The target is a BON domain-containing protein from Flavihumibacter solisilvae.

Target sequence: MGLIVALSACKPKDADIEKSIAGAISAYPGVSVTVNDGTATLTGEVADESTRSAVETAAKSVKGVKSVNNQLTVPPPPPPPVTINPDATLQQSVSTIITDMKLSKVNAAVSDGVITLTGEIKKAELPGLIQKLNEIKPKKIENKLVIK

Starting minibinder sequence: SSRPWQEVVNQFYNWAGGRKEAFRLATMLLEADGDYRRELEVVEQMERLVAGDPDMARKVREYKRYVLRKLAQ

Co-folded model of the target and the binder:
């Protein structure tokens, strides 16, 4: 009888713990807390995993908290670069080679693994350009350059 | 502004797409530029490489005729 009454009295302490946690986490906008039977449930969205962990630690530090159920979400990363566009990677490599060789009159377009070269190039520069481009393993090089 | 060998050299760079032999022969022709004895030696190797490609063989043969004409002058 008295033991049950003592356990029932713990419920008003949840509201006190909740207020304390709300104060401890007030620096983190968009975070909500509820406390039930000493368990603090954190909800909302935070910017990153570092912030998610900091909020949890702050909640755990409050007296009376028995456990923390961290339901905070971090926004998903942008669509993965895991679907690598091989033409974009190849285009970047081609552009770097052309810039490094200072070939200001050479233009390169990449489509379906094919490098298409247009513009003008000096005779002495053409073999080196072709060699460097072959090293990045395009499917084909379409040389439409005018040799000066 | 166009060099006589320019079309053949460009075709070999395009045809091979990275094959070492086609690259080597195209570069040798480009470097030979106007040394028609050296050009003929390269062009004869080009003929052997592209023997199985009628369109390429025709282009190489046409350039070979030009080189031979220059050697005869």
């Amino acid at each position: 009888m008295g033991l049950i009454v003592a356990l029932s009295a713990c419920k008003p302490k949840d509201a006190d713990i909740e207020k304390s946690i709300a104060g401890a986490i007030s620096a983190y906008p968009g975070v909500s807390v509820t406390v039930n039977d000493g368990t603090a449930t954190l909800t909302g969205e935070v910017a990153d995993e570092s912030t998610r962990s900091a909020v949890e630690t702050a909640a755990k530090s409050v007296k009376g908290v028995k456990s923390v159920n961290n339901q905070l979400t971090v926004p998903p990363p942008p669509p993965p670069p895991v679907t690598i566009n091989p033409d974009a990677t190849l285009q970047q490599s081609v552009s770097t080679i052309i810039t490094d060789m200072k070939l200001s009159k050479v233009n390169a377009a990449v489509s379906d693994g094919v490098i298409t070269l247009t513009g003008e190039i000096k005779k002495a520069e053409l073999p080196g350009l072709i060699q460097k481009l072959n090293e990045i393993k395009p499917k084909k090089i379409e040389n439409k350059l005018v040799i000066k | 502004s166009s060099r006589p060998w320019q079309e053949v050299v460009n075709q070999f760079y395009n045809w091979a797409g990275g094959r070492k032999e086609a690259f080597r022969l195209a570069t040798m022709l480009l470097e030979a530029d106007g040394d028609y004895r050296r050009e003929l030696e390269v062009v004869e190797q080009m003929e052997r490489l592209v023997a199985g490609d009628p369109d390429m063989a025709r282009k190489v043969r046409e350039y070979k005729r030009y080189v031979l004409r220059k050697l005869a002058q």

All structures and binding effects described here are computational predictions, not measurements.

## Candidate 1

Binding-wise, the Y13V variant is predicted to be severely impaired relative to the starting design, which serves as the baseline. In the binder's first helix, Y13 rests against target L126 and I130. Valine is probably too short to cover this hydrophobic patch, and the variant cannot be placed reliably on the target.

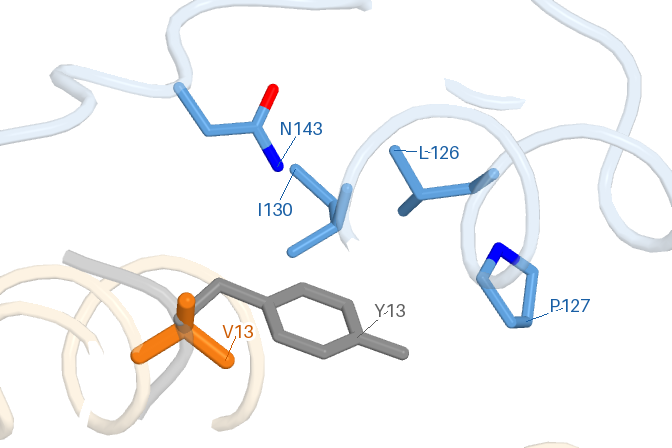
Y13V overlaid on the baseline pose near L126, P127, I130 and N143, with the old side chain gray, the new one orange and target residues blue. Each close-up shows one of several predicted models, with close polar atoms joined by dashes; the description keeps to bonds found in a majority of the models.

## Candidate 2

As a result of D33E, much of the predicted affinity is lost. Binder loop residue D33 forms a salt bridge with target K123. Glutamate keeps the charge yet yields no dependable binding mode, suggesting that side-chain length also matters.

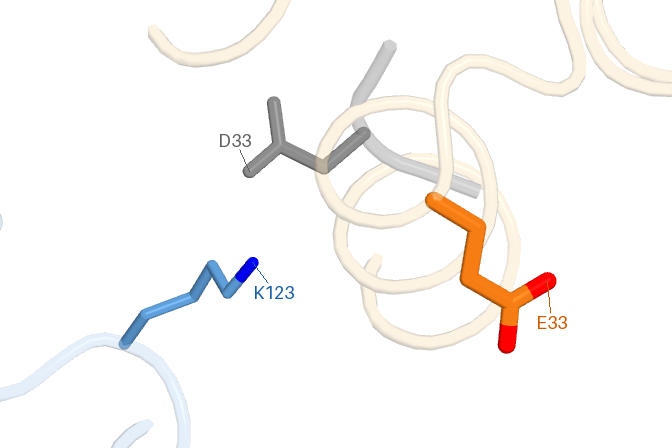
D33E overlaid on the baseline pose beside target K123.

## Candidate 3

Introduced into the binder, R3H/Q6E/L30M/D33N greatly compromises predicted affinity. R3H eases a like-charge encounter with target K123, but D33N removes that lysine's acidic partner. Q6 originally grazes target L145 and I147, while L30, in the second helix, lies against target K123, L126 and P127. The new pose is uncertain, and no single mutation can be blamed.

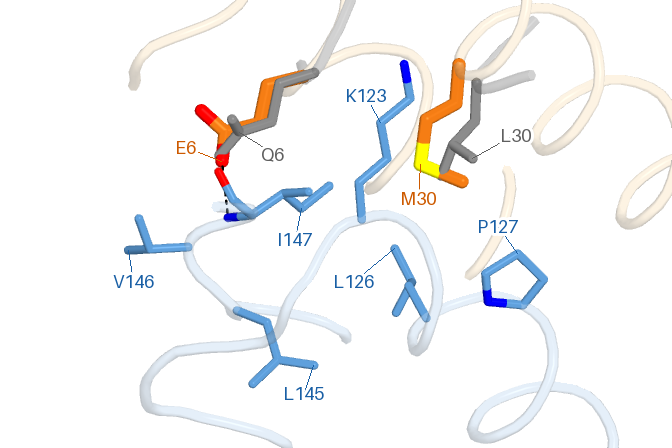
L30M and Q6E with target K123, L126, P127 and L145–I147.

## Candidate 4

Carrying F23M, the modelled complex appears about as stable as the baseline. F23, in the binder's second helix, covers target P127, I130 and Q131, whereas methionine retains only I130. Hydrophobic contact with I130 may suffice here. F23 is kept.

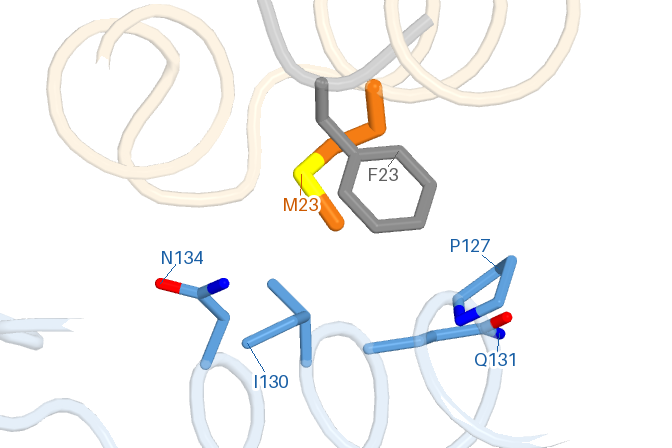
F23M with target P127, I130, Q131 and N134.

## Candidate 5

The double mutation Q6D/N10S leaves predicted binding essentially as is. Binder S10 still touches target N143 but lacks the hydrogen bond made by N10, and D6 only brushes target I147. Possibly in compensation, the binder's G17 backbone hydrogen-bonds to target N134, L30 reaches I147, and R3 no longer lies close to K123. Neither mutation is retained.

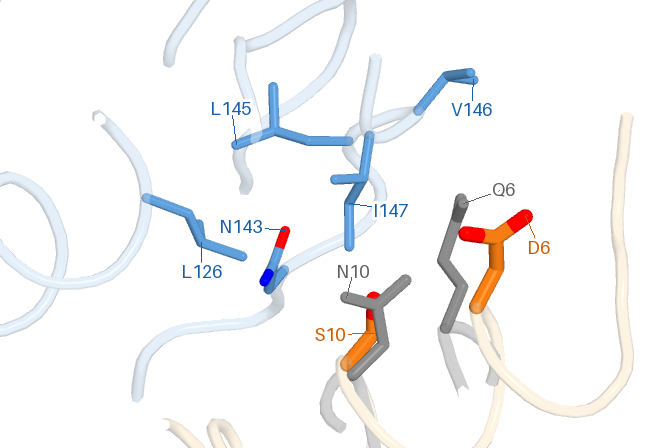
N10S and Q6D with target L126, N143 and L145–I147.

## Candidate 6

Compared with the baseline, T27L produces far looser predicted binding. T27, in the binder's second helix, sits against target P127. The variant has no well-defined pose, perhaps because a larger side chain cannot fit against the rigid proline ring.

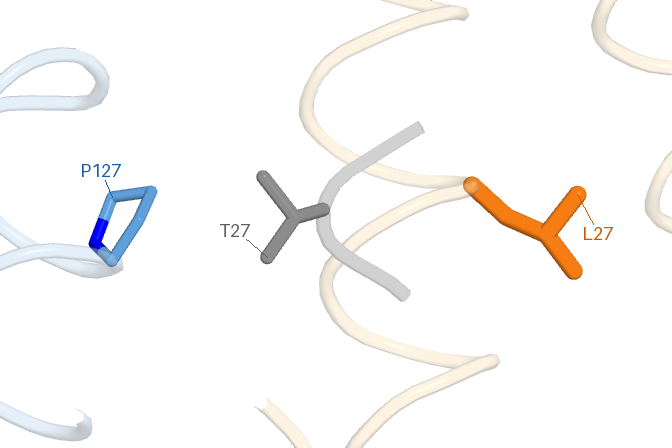
T27L overlaid on the baseline pose beside target P127.

## Candidate 7

The Q6F variant is computed to have impaired binding. Binder Q6 has only glancing contact with target L145 and I147, so these contacts do not explain the loss. An aromatic ring may be awkward beside this stretch of the target, although the pose is too uncertain to tell.

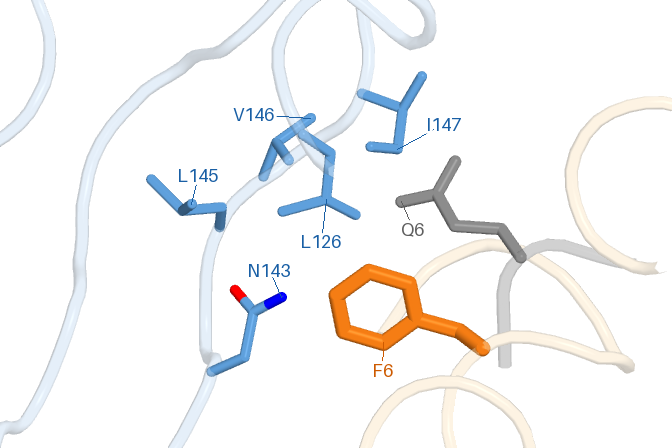
Q6F with target L126, N143 and L145–I147.

## Candidate 8

With Y13W/N14L/G17Q/D33L, predicted affinity falls steeply and no trustworthy pose remains. The mutations enlarge the binder ring facing target L126 and I130 and remove the salt bridge to K123, either of which could be costly. In the baseline, binder N14 only skims target K140 and I141, and G17 has no lasting contact.

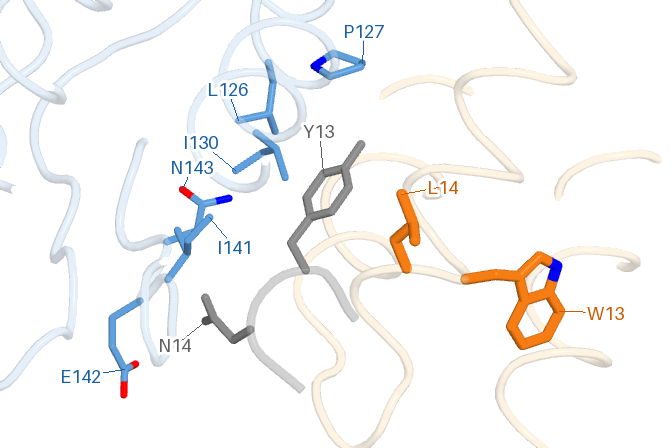
Y13W and N14L overlaid on the baseline pose near target L126, P127, I130 and I141–N143.

## Candidate 9

Introducing R3K/Y13R/L30H/D33S severely compromises computed affinity and leaves the pose unresolved. Binder positions 13 and 30 now offer charged or polar groups to the hydrophobic surface around target L126. Target K123 loses its acidic partner, while binder position 3 stays positive. Several of these changes could contribute.

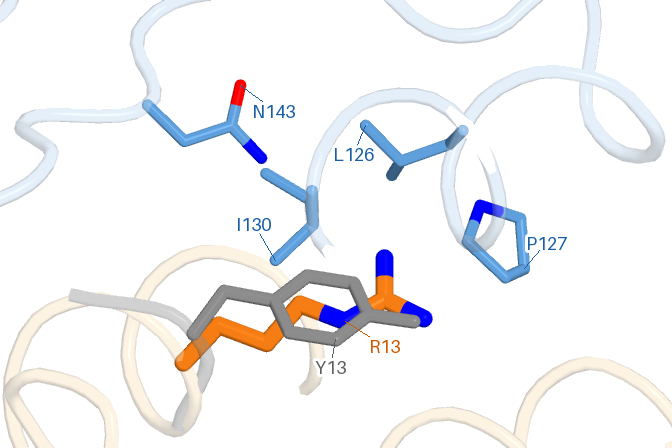
Y13R overlaid on the baseline pose near target L126, P127, I130 and N143.

## Candidate 10

With S1A/Y13W, the modelled complex appears much less stable than the baseline and lacks a reliable geometry. The binder's terminal S1 scarcely meets target I147, making Y13W the likelier cause. Taken with Y13V, this suggests that target L126 and I130 favor tyrosine's particular shape over hydrophobicity alone.

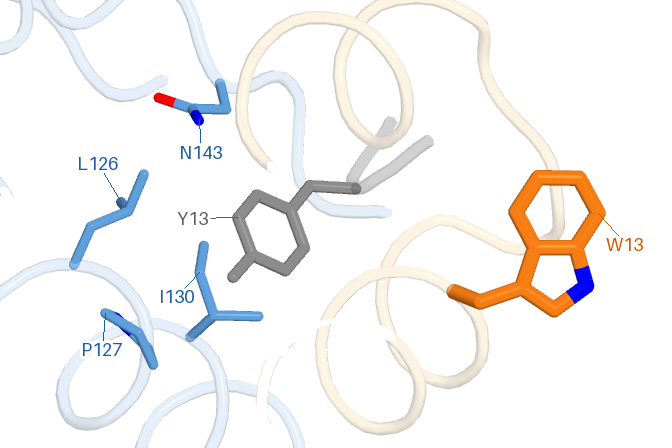
Y13W overlaid on the baseline pose near target L126, P127, I130 and N143.

## Candidate 11

The pair S1W/T27W is predicted to weaken binding greatly, and no convincing pose emerges. Binder S1 is again peripheral, but T27W puts a bulky ring where threonine meets target P127. Crowding would agree with T27L, though S1W may also contribute.

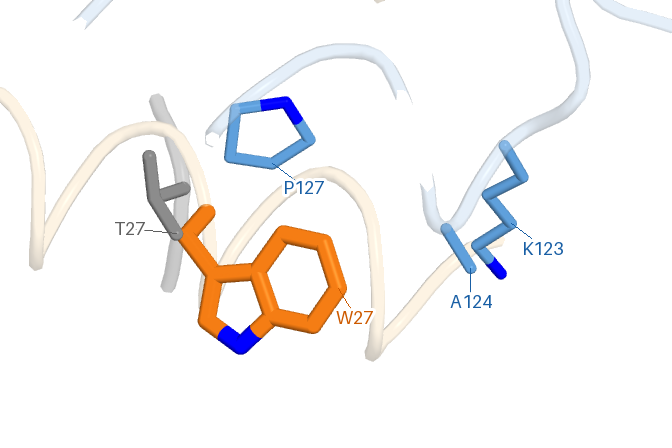
T27W with target K123, A124 and P127.

## Candidate 12

Relative to the baseline, N14D/G18E produces tighter predicted binding. Where binder N14 only skimmed the target, D14 lies along strand residues I141, E142 and N143 and hydrogen-bonds to the N143 backbone, a role that suits a short carboxylate. In the binder loop, G18 merely brushed target N134, whereas E18 forms a salt bridge with target K137.

Binder Q6 also gains contact with target V146, and Q6 and N10 hydrogen-bond to the backbones of I147 and L145, respectively. The first helix thus seems better seated along the target chain. The mutations are not separated here, and both enter the new baseline.

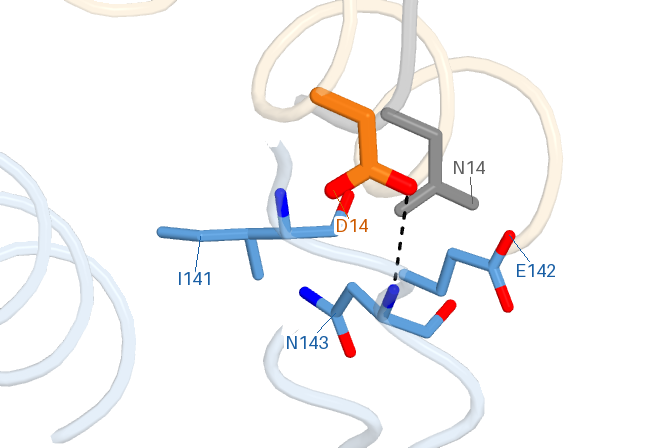
N14D with target I141, E142 and N143.

## Candidate 13

Predicted binding of the Q6T/L30Y variant is heavily impaired, with no credible pose. Threonine may be too short to preserve binder Q6's hydrogen bond to the target I147 backbone. Tyrosine may crowd target K123, L126 and P127, where binder L30 fits.

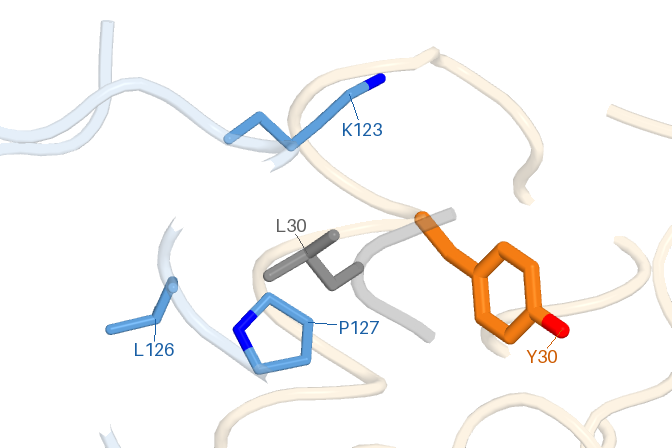
L30Y overlaid on the baseline pose near target K123, L126 and P127.

## Candidate 14

As a result of Q11E/A22G/E31F/D55E, predicted affinity is gained. Binder E31 has no persistent target contact, but F31 settles against target K123 and A124, plausibly adding nonpolar contact along the lysine's aliphatic stem. The other mutated positions stay off the interface, so E31F is the likeliest contributor, though it is not tested alone. Binder L30 gains contact with target I147, while Q6 loses V146 and D14 loses I141. All four mutations are carried forward.

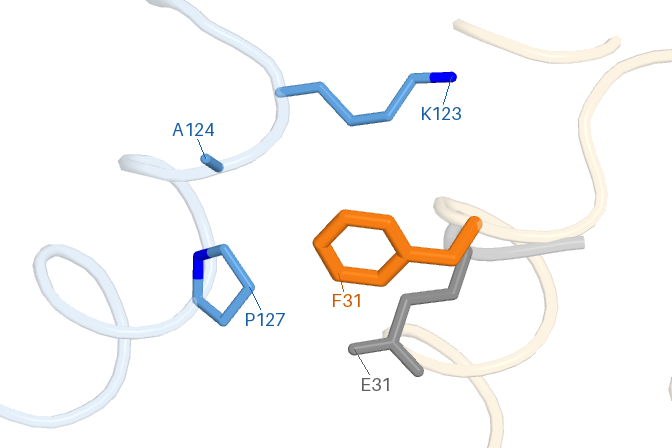
E31F with target K123, A124 and P127.

## Candidate 15

Placed in the binder, P4E improves computed affinity. Neither residue at this first-helix position contacts the target consistently, and binder Q6 merely shifts its side-chain contact from target I147 to V146. The contacts do not explain the gain, which might reflect altered helix geometry or distant attraction to target lysines. P4E joins the baseline.

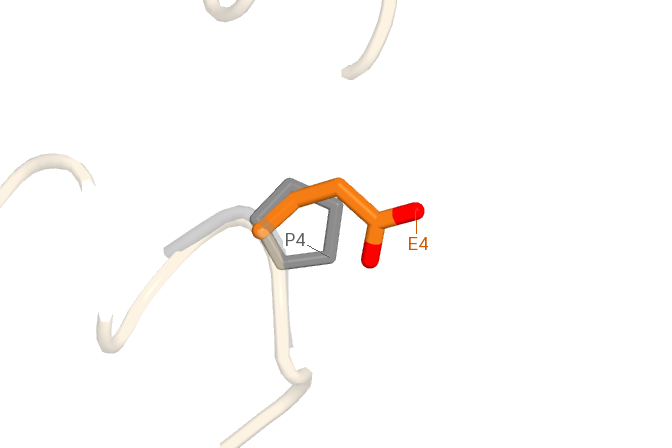
P4E, with no target residue close enough to be drawn.

## Candidate 16

Bearing W15F/E18G, the complex is predicted to be about as stable as the baseline. Binder position 15 stays off the interface, and G18 gives up the salt bridge to target K137, only grazing N134. That bridge therefore seems dispensable, hinting that N14D matters more in the N14D/G18E pair. The baseline is unchanged.

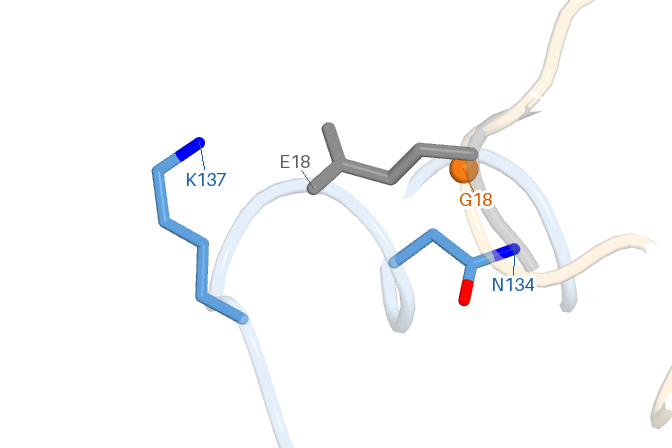
E18G with target N134 and K137.

## Candidate 17

The combination Q6Y/N10D/D14L/L30I sharply weakens predicted binding and leaves the pose in doubt. It alters the binder side chains that hydrogen-bond to the backbones of target I147, L145 and N143, and L14 cannot form such a bond at all. L30I also changes the branching against target L126 and P127. The individual costs are unknown.

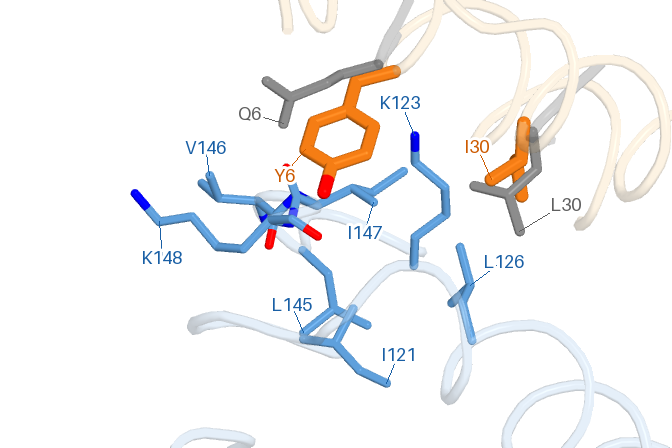
L30I and Q6Y overlaid on the baseline pose near target I121, K123, L126 and L145–K148.

## Candidate 18

Against the baseline, E18L/L30M produces much looser predicted binding. Binder L18 trades the target K137 salt bridge for contact with N134, and M30 keeps target K123, P127 and I147 but loses L126. Binder V9 and F31 lose target I147 and A124, respectively, and new contacts from R3 and Q6 to I147 evidently do not compensate. Because losing the bridge is tolerated in candidate 16, L30M is the stronger suspect, although E18L may share the blame.

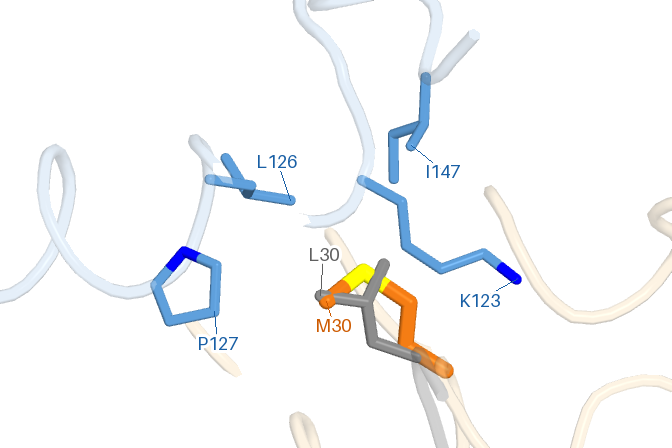
L30M with target K123, L126, P127 and I147.

## Final design and target preferences

The best design is candidate 15, which carries P4E/Q11E/N14D/G18E/A22G/E31F/D55E. It is predicted to bind far better than the starting design, with a confidently modelled interface.

Final sequence: SSREWQEVVNEFYDWAGERKEGFRLATMLLFADGDYRRELEVVEQMERLVAGDPEMARKVREYKRYVLRKLAQ

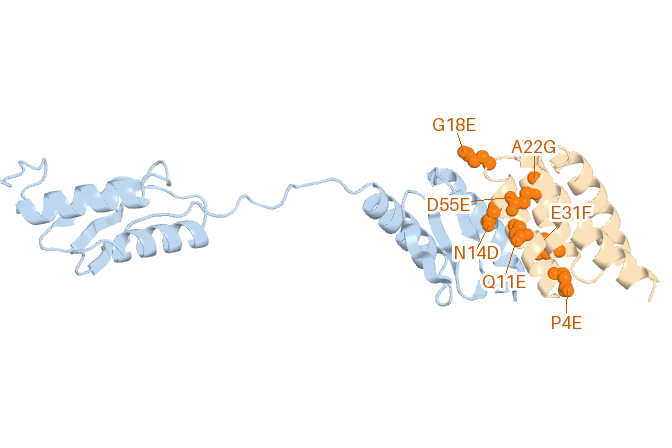
The final complex, with the target pale blue, the binder pale orange and side chains that differ from the start as orange spheres.

The predictions favor a closely fitted, largely nonpolar face against the target's helical residues K123–Q131. On the binder, this means tyrosine at 13, a small residue such as threonine at 27, leucine at 30, phenylalanine or methionine at 23, and probably phenylalanine at 31. Binder W5 and V9 add cover around target I147, and the short acidic D33 pairs with target K123.

Along target N143–I147, the predictions favor polar binder side chains able to hydrogen-bond to the backbone, namely Q6, N10 and D14. Glutamate is also favored over proline at binder position 4, whereas the E18 salt bridge appears optional.

Changes to avoid are extra bulk at binder position 27, an aromatic ring at 6, and replacement of Y13 or D33. Every variant altering L30 also fares much worse, although always alongside other mutations.